Mutating a minibinder against a Paenibacillus acetyltransferase

The target is a GCN5-related N-acetyltransferase from Paenibacillus. Its site spans a helical surface and neighboring strands, mixing aromatic and charged side chains. All structures and binding outcomes here are computed predictions, not laboratory measurements.

Target sequence: MNEQAQEVQIAWATHWRTYADVHAAAYREAYRGIMDEQYLAAYTPENRQTHYAKLVEAGDGGTSRAAILSINGEPAGCLLICSSKDADLADGYGEIDALYLLPDSKGRGYGRLLLSWGMGRLAEQGCSAYVLWVLEENEAARRFYERMGFHADGASRIIERGRKLVQLRYICSNKTN

The 68-residue starting binder: SEVEERFVASLSPEQREAFRKAKPLFERYQRGELTEDELREKARELSPNDRVLDFLALMYGVELPGDA

In silico complex, binder last:
Amino acid sequence: MNEQAQEVQIAWATHWRTYADVHAAAYREAYRGIMDEQYLAAYTPENRQTHYAKLVEAGDGGTSRAAILSINGEPAGCLLICSSKDADLADGYGEIDALYLLPDSKGRGYGRLLLSWGMGRLAEQGCSAYVLWVLEENEAARRFYERMGFHADGASRIIERGRKLVQLRYICSNKTN
Amino acid sequence: SEVEERFVASLSPEQREAFRKAKPLFERYQRGELTEDELREKARELSPNDRVLDFLALMYGVELPGDA
């Protein structure tokens, strides 16, 4: 049995399709049984092409930026960060817009690495606090973010992904990554 | 597309009418003829049906709410 050490790399996405493939695969698996099947079927790299191609092309000149976590050169996770879109929050909030791992890569500490990396990039941009929106029904993610120092601030919203779903706002400010 | 056809088949008559009215606005957005703000304003005026609008937003690459 070959038990070579795994090499984990996190870097800004440079090819839109590579990012889109990871995001779509992880997203669809994470939300099977929660979101509408037809909505998830439409969550494809092709349908997201215009969005992700613009993000990757803009790079650090855009409003959002995408990153990939790779294990031994193979993409295994994705991250999307931006400035906060919440008008009721003070200036200086960075947002974790998306954070997903492929199923085979979960439970190995890679989520902590990817989140910490993203918060670090937001801090370099001048952010002093962080925000994200997580499904109320996603207990595992909620526990993960709580372990990372986030807490629900009481805000909620309804999104529709083929059925109505509740998202809770979680925030973290000047805490450990 | 097959995905769009299956979605439309799952809609009520009222939702199908909303879809028919809203889709051309999203096509204009994709072509760069509308800003995202203009699209949202016009789409709300035509159809308050969130299921239809959320699907079209996904299909046409409109920015979705964060989902971590």
């Amino acid at each position: 049995m070959n038990e070579q050490a795994q090499e984990v790399q996190i870097a800004w996405a440079t090819h839109w399709r590579t990012y889109a493939d990871v995001h779509a695969a992880a997203y669809r698996e994470a939300y099977r049984g929660i979101m509408d099947e037809q909505y998830l079927a439409a969550y494809t790299p092709e349908n997201r092409q215009t969005h992700y191609a613009k993000l990757v092309e803009a790079g650090d000149g855009g409003t959002s930026r995408a990153a990939i976590l790779s294990i031994n050169g193979e993409p295994a996770g994705c991250l999307l960060i931006c400035s906060s879109k919440d008008a009721d929050l003070a200036d200086g909030y960075g947002e974790i817009d998306a954070l997903y791992l492929l199923p085979d890569s979960k439970g190995r500490g890679y989520g902590r690495l990817l989140l910490s990396w993203g918060m670090g990039r937001l801090a370099e941009q001048g952010c002093s606090a962080y925000v994200l929106w997580v499904l109320e029904e996603n207990e595992a993610a909620r526990r993960f973010y709580e372990r990372m120092g986030f807490h629900a601030d009481g805000a909620s919203r309804i999104i529709e992904r083929g059925r109505k779903l509740v998202q809770l706002r979680y925030i973290c400010s000047n805490k450990t990554n | 597309s097959e995905v769009e056809e299956r979605f439309v088949a799952s809609l009520s008559p009222e939702q199908r009418e909303a879809f028919r009215k809203a889709k051309p606005l999203f096509e204009r957005y994709q072509r760069g003829e509308l800003t995202e703000d203009e699209l949202r304003e016009k789409a709300r005026e035509l159809s308050p049906n969130d299921r239809v609008l959320d699907f079209l937003a996904l299909m046409y690459g409109v920015e979705l709410p964060g989902d971590a």

The binder initially sets its fourth helix against target Tyr39, Ala42 and Tyr43, while its C-terminal tail reaches target Asp97 and Trp133. Each round mutates the incumbent, the best binder so far, and is compared with it.

Arg51His + Phe55Met + Ala68Trp gives a poorer predicted binder. In the incumbent, Arg51 forms a salt bridge with target Asp36, Phe55 rests on target Ala42, and Ala68 fits against target Leu132 and Tyr145. Tryptophan may be too bulky there, but the variant cannot be placed reliably, and any of the mutations could be responsible.

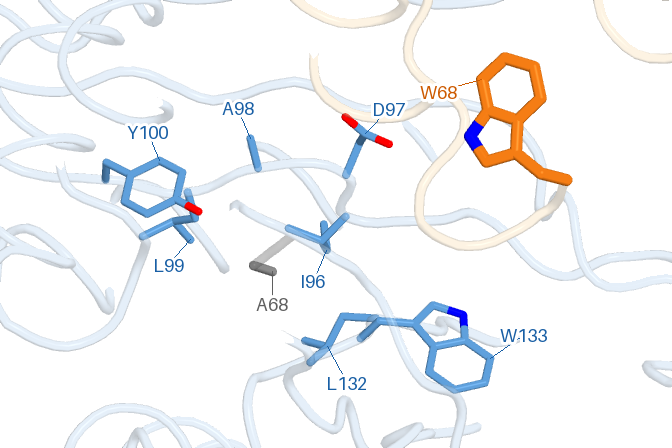
Ala68Trp overlaid on the earlier pose near target Asp97, Tyr100 and Trp133, with the old side chain gray, the new orange and target residues blue. In every panel, a dashed line is a polar contact in that particular model; the text goes by what most predictions agree on, which may be fewer bonds.

Glu63Ser makes a much better predicted binder and becomes the incumbent. This tail position gives up a salt bridge with target Lys85 and only grazes target Arg48 and His51. However, binder Phe55 gains packing against target Tyr39, and the backbone of binder Ala57 and Leu58 now hydrogen-bonds to target Arg48. The small, neutral serine may let the adjoining helix settle more closely.

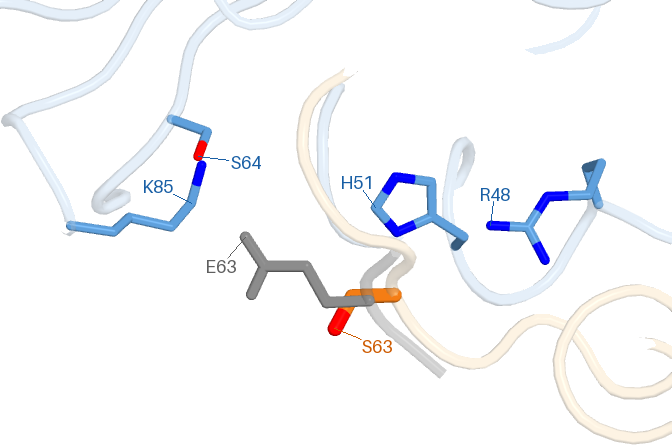
Glu63Ser with target Arg48, His51 and Lys85.

With Arg6Leu, the design is a far poorer predicted binder. Arg6, in the first helix, only brushes target Gln38, yet the leucine variant has no dependable pose. So faint a contact does not explain the loss.

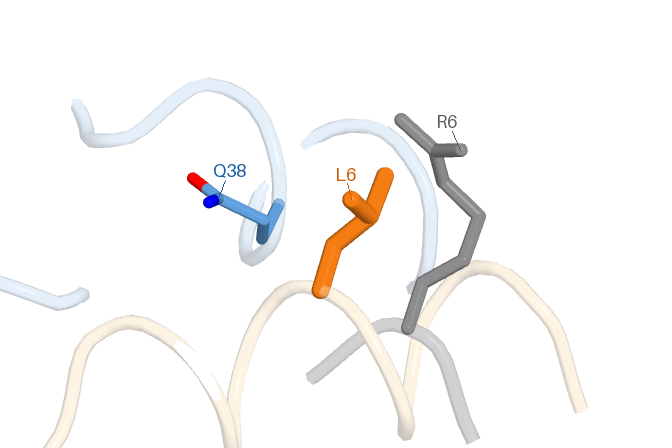
Arg6Leu beside target Gln38.

Leu58Ile yields a far better predicted binder and is kept. In the fourth helix, isoleucine retains the packing against target Tyr39, Ala42 and Tyr43 and the backbone hydrogen bond to target Arg48, though it no longer packs against that arginine. Binder Phe7 and Arg51 gain contacts with target Tyr39, while binder Asp67 loses its bond to target Tyr27. Branching nearer the backbone plausibly lets the surrounding residues fit around Tyr39.

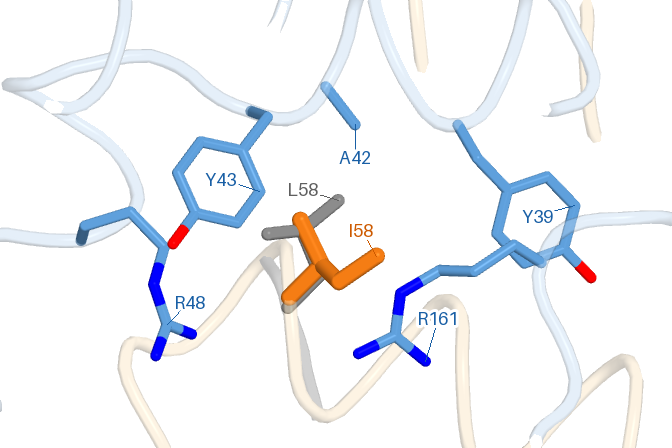
Leu58Ile among target Tyr39, Ala42, Tyr43 and Arg48.

Ser47Ala + Arg51Ser + Asp54Thr is a better predicted binder, and all three mutations carry forward. Binder position 47, in a loop, has no lasting target contact before or after. In the fourth helix, Ser51 adds a hydrogen bond to target Tyr39 alongside the existing backbone one. Thr54 keeps the packing against target Tyr39 and Glu160 while removing a negative charge beside that glutamate. Either change could help, but their contributions cannot be separated.

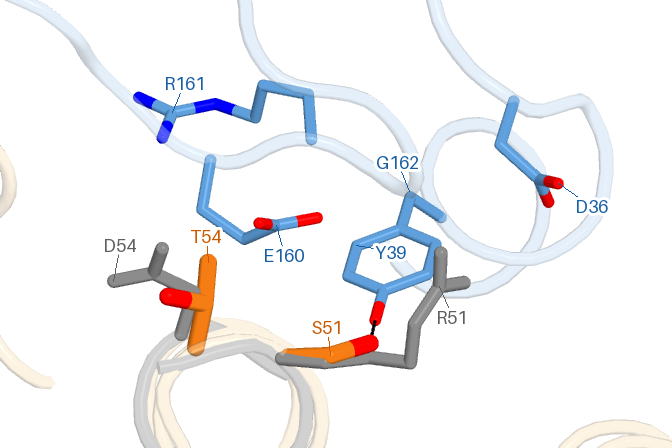
Asp54Thr and Arg51Ser near target Tyr39 and Glu160.

Gly66Ser leaves an equally good predicted binder, more or less, so glycine stays. Serine preserves the tail's backbone bonds to target Arg157 and Gln167 and adds hydrogen bonds to target Lys85, Glu95 and Asp97. These may merely repay the cost of stripping water from polar groups.

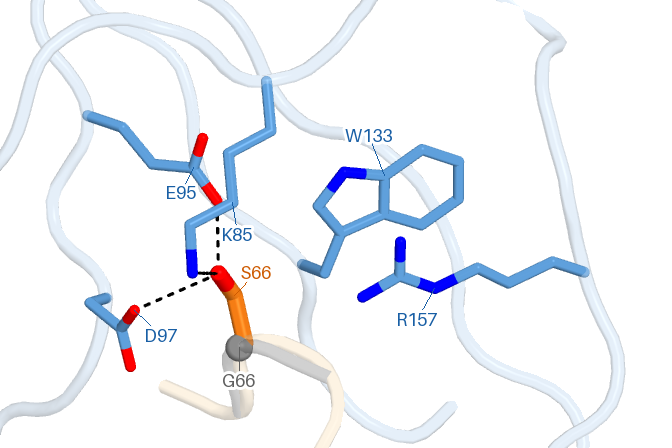
Gly66Ser with target Lys85, Glu95, Asp97 and Arg157.

Phe7Tyr + Tyr29Ile + Val62Met produces a poorer predicted binder. Tyr7 still lies against target Gln38 and Tyr39, trading a backbone bond to the former for a hydrogen bond to the latter. Met62 keeps valine's backbone bond to target Arg48. In the second helix, Ile29 loses tyrosine's packing against target Thr50 and hydrogen bond to target Lys54, making it a plausible but unproven cause.

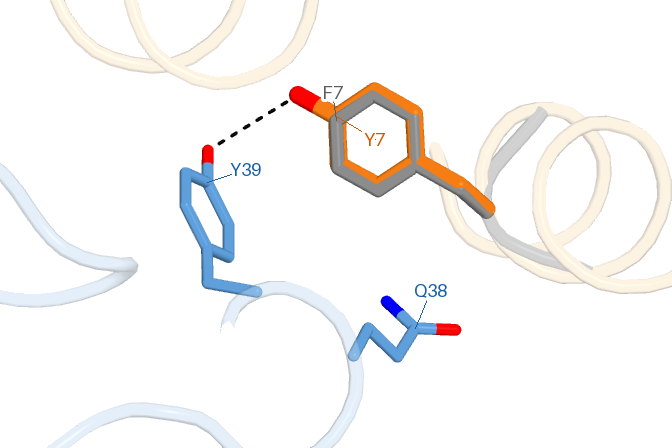
Phe7Tyr beside target Gln38 and Tyr39.

Asp67Glu is about as good a predicted binder as the incumbent, which remains. The longer acid exchanges hydrogen bonds with target Tyr31 and Gln167 for one with target Tyr27 and a salt bridge with target Arg161. Backbone bonds to target Asp97 and Tyr100 persist. This polar pocket seems to offer partners for either side-chain length.

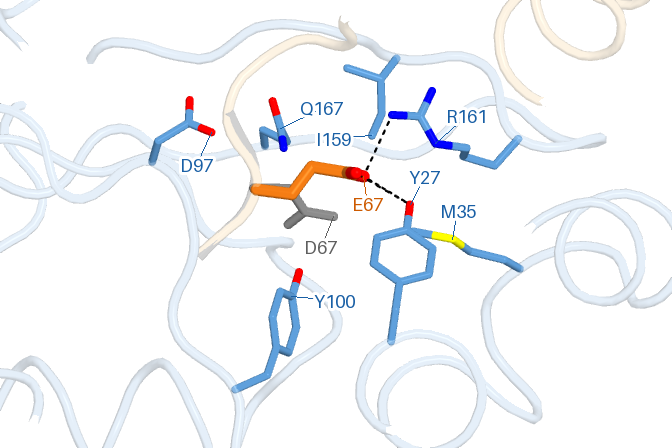
Asp67Glu among target Tyr27, Asp97, Tyr100, Arg161 and Gln167.

A far poorer predicted binder comes from Glu41Ala + Asp50Pro + Ile58Val. Binder position 41 stays clear of the target, and position 50 only skims it. Val58 keeps isoleucine's partners, but binder Phe7 and Ser51 lose contacts with target Tyr39, even as the tail gains some with target Arg161. Valine may underfill the patch, or proline may disturb the fourth helix; neither is tested alone.

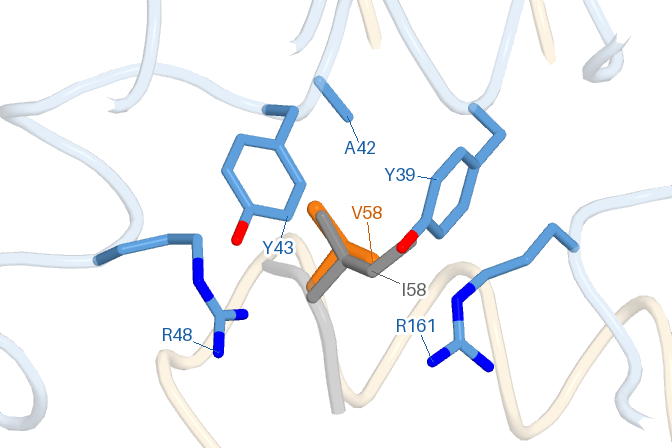
Ile58Val against target Tyr39, Ala42 and Tyr43.

Val3Tyr + Gln30Phe + Ala68Met results in a much poorer predicted binder. Tyr3 loses valine's packing against target Ala41 and gains a hydrogen bond to target Asn47, while binder position 30 remains peripheral. Met68 abandons alanine's contacts with target Leu132, Trp133 and Tyr145, lying instead against target Tyr31, Leu135 and Gln167. As with tryptophan, the terminal pocket may lack room, though accompanying mutations again cloud the reading.

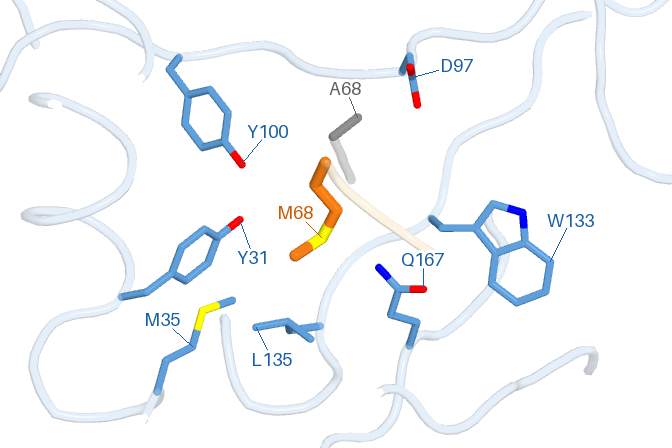
Ala68Met near target Tyr31, Leu135 and Gln167, with the old binder overlaid on the new pose.

Leu64Trp is a far poorer predicted binder. Leucine in the tail lies against target Arg48, whereas tryptophan finds no stable partner. Binder Ser10 and Tyr29 also lose their hydrogen bonds to the target, suggesting that the large ring shifts the whole binder.

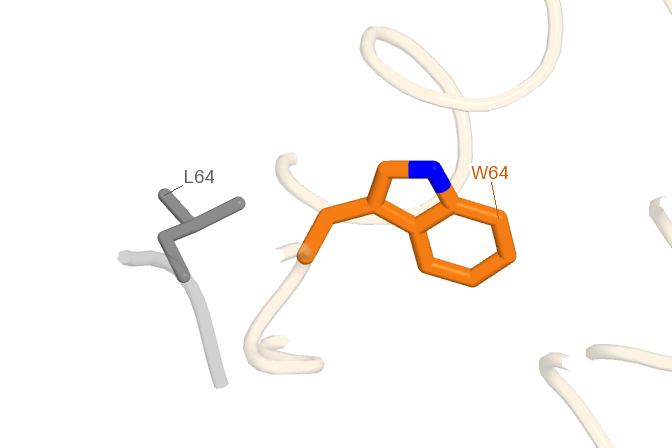
Leu64Trp, with the old binder overlaid on the new pose and no target residue near enough to draw.

Ile58Leu, a reversion, gives a much poorer predicted binder. Leucine regains packing against target Arg48, but binder Phe7 loses contacts with target Gln38 and Tyr39, and binder Val3 leaves target Ala41. New hydrogen bonds elsewhere do not compensate. This supports the inference that isoleucine's shape helps seat the first helix.

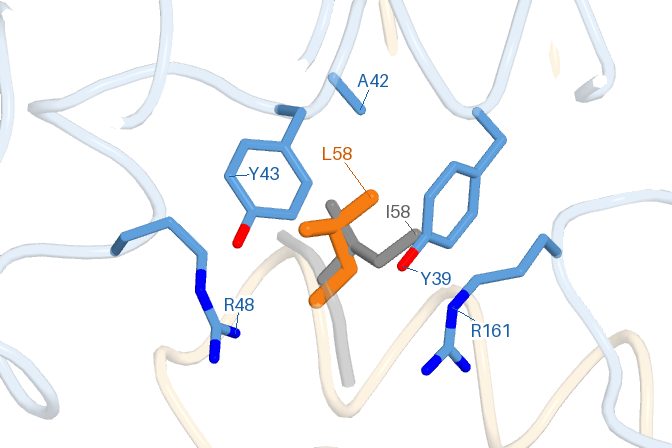
Ile58Leu among target Tyr39, Ala42, Tyr43 and Arg48.

Ser10Glu + Tyr60Lys + Leu64Ile makes a far poorer predicted binder. Beforehand, Ser10 hydrogen-bonds to target Gln38, Tyr60 grazes target Asn47 and Thr50, and Leu64 leans on target Arg48. Afterward there is no trustworthy pose, so the contacts cannot identify the cause.

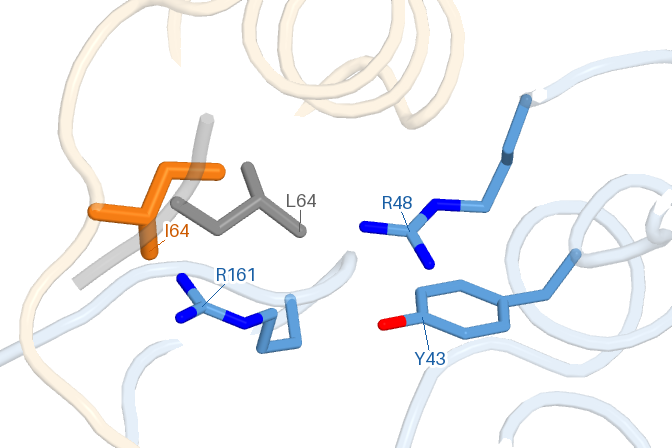
Leu64Ile near target Tyr43, Arg48 and Arg161.

With Phe55Leu + Ser63Asn + Asp67Ile, the design is a much poorer predicted binder. Its placement is uncertain too. The mutations remove a ring that covers target Gln38, Tyr39 and Ala42, enlarge a serine that scarcely contacts the target, and replace an acid bonded to target Tyr31 and Gln167 with a hydrocarbon. Each could contribute.

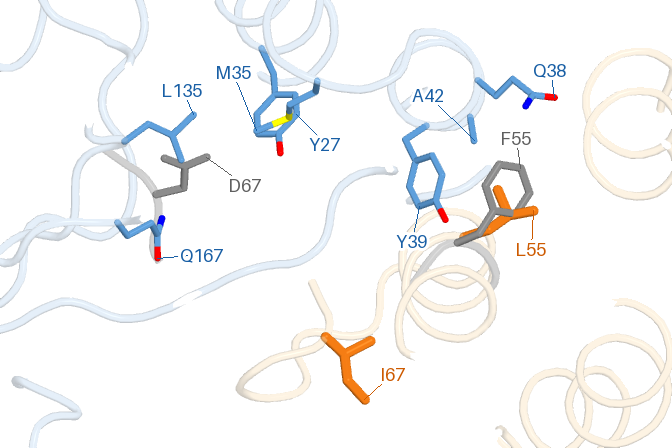
Asp67Ile and Phe55Leu overlaid on the earlier pose, near target Tyr27, Gln167, Tyr39 and Ala42.

Phe55Val alone yields a far poorer predicted binder. Valine hardly reaches target Tyr39 and Ala42, where phenylalanine packed, and binder Val3 and Phe7 also lose contacts, although binder Asp67 gains some. The broad ring probably holds this patch together, consistent with the poorer variants containing methionine or leucine here.

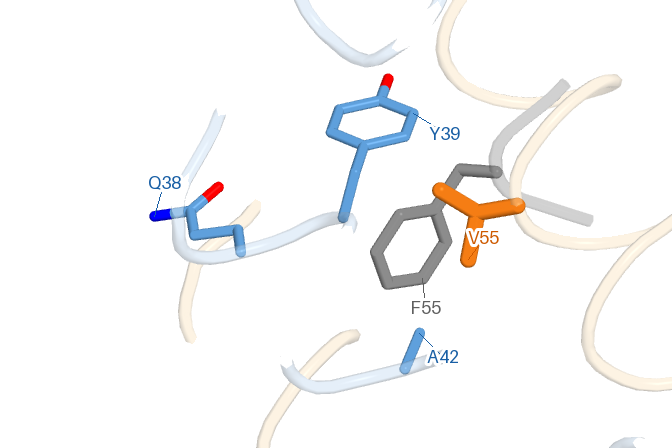
Phe55Val beside target Gln38, Tyr39 and Ala42.

The best design overall carries Ser47Ala + Arg51Ser + Asp54Thr + Leu58Ile + Glu63Ser. It is a far better predicted binder than the start, with a confidently modelled interface.

Its sequence: SEVEERFVASLSPEQREAFRKAKPLFERYQRGELTEDELREKARELAPNDSVLTFLAIMYGVSLPGDA

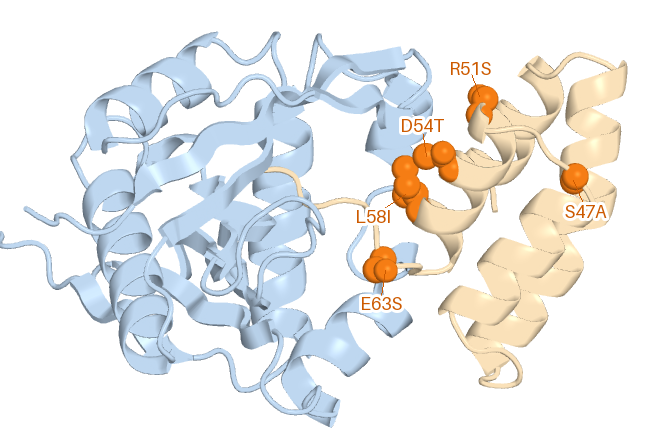
The final complex, with the target pale blue, the binder pale orange and side chains that differ from the start as orange spheres.

The predictions favor a closely fitted hydrophobic cluster over target Tyr39, Ala42 and Tyr43, with an aromatic Phe55 and a beta-branched Ile58 on the binder, supported by Val3 and Phe7. They favor serine over glutamate at binder position 63 and, less certainly, small neutral polar residues at 51 and 54, near target Glu160. Binder Leu64 and Tyr29 appear worth keeping against target Arg48 and Lys54, respectively. The tail attaches largely through backbone hydrogen bonds, accepting glycine or serine at 66 and either acid at 67, and probably needing a small residue at 68.

The predictions disfavor shrinking binder Phe55 or placing leucine at 6 or 58 or tryptophan at 64. Extra hydrogen bonds and salt bridges alone are no assurance of stronger predicted binding.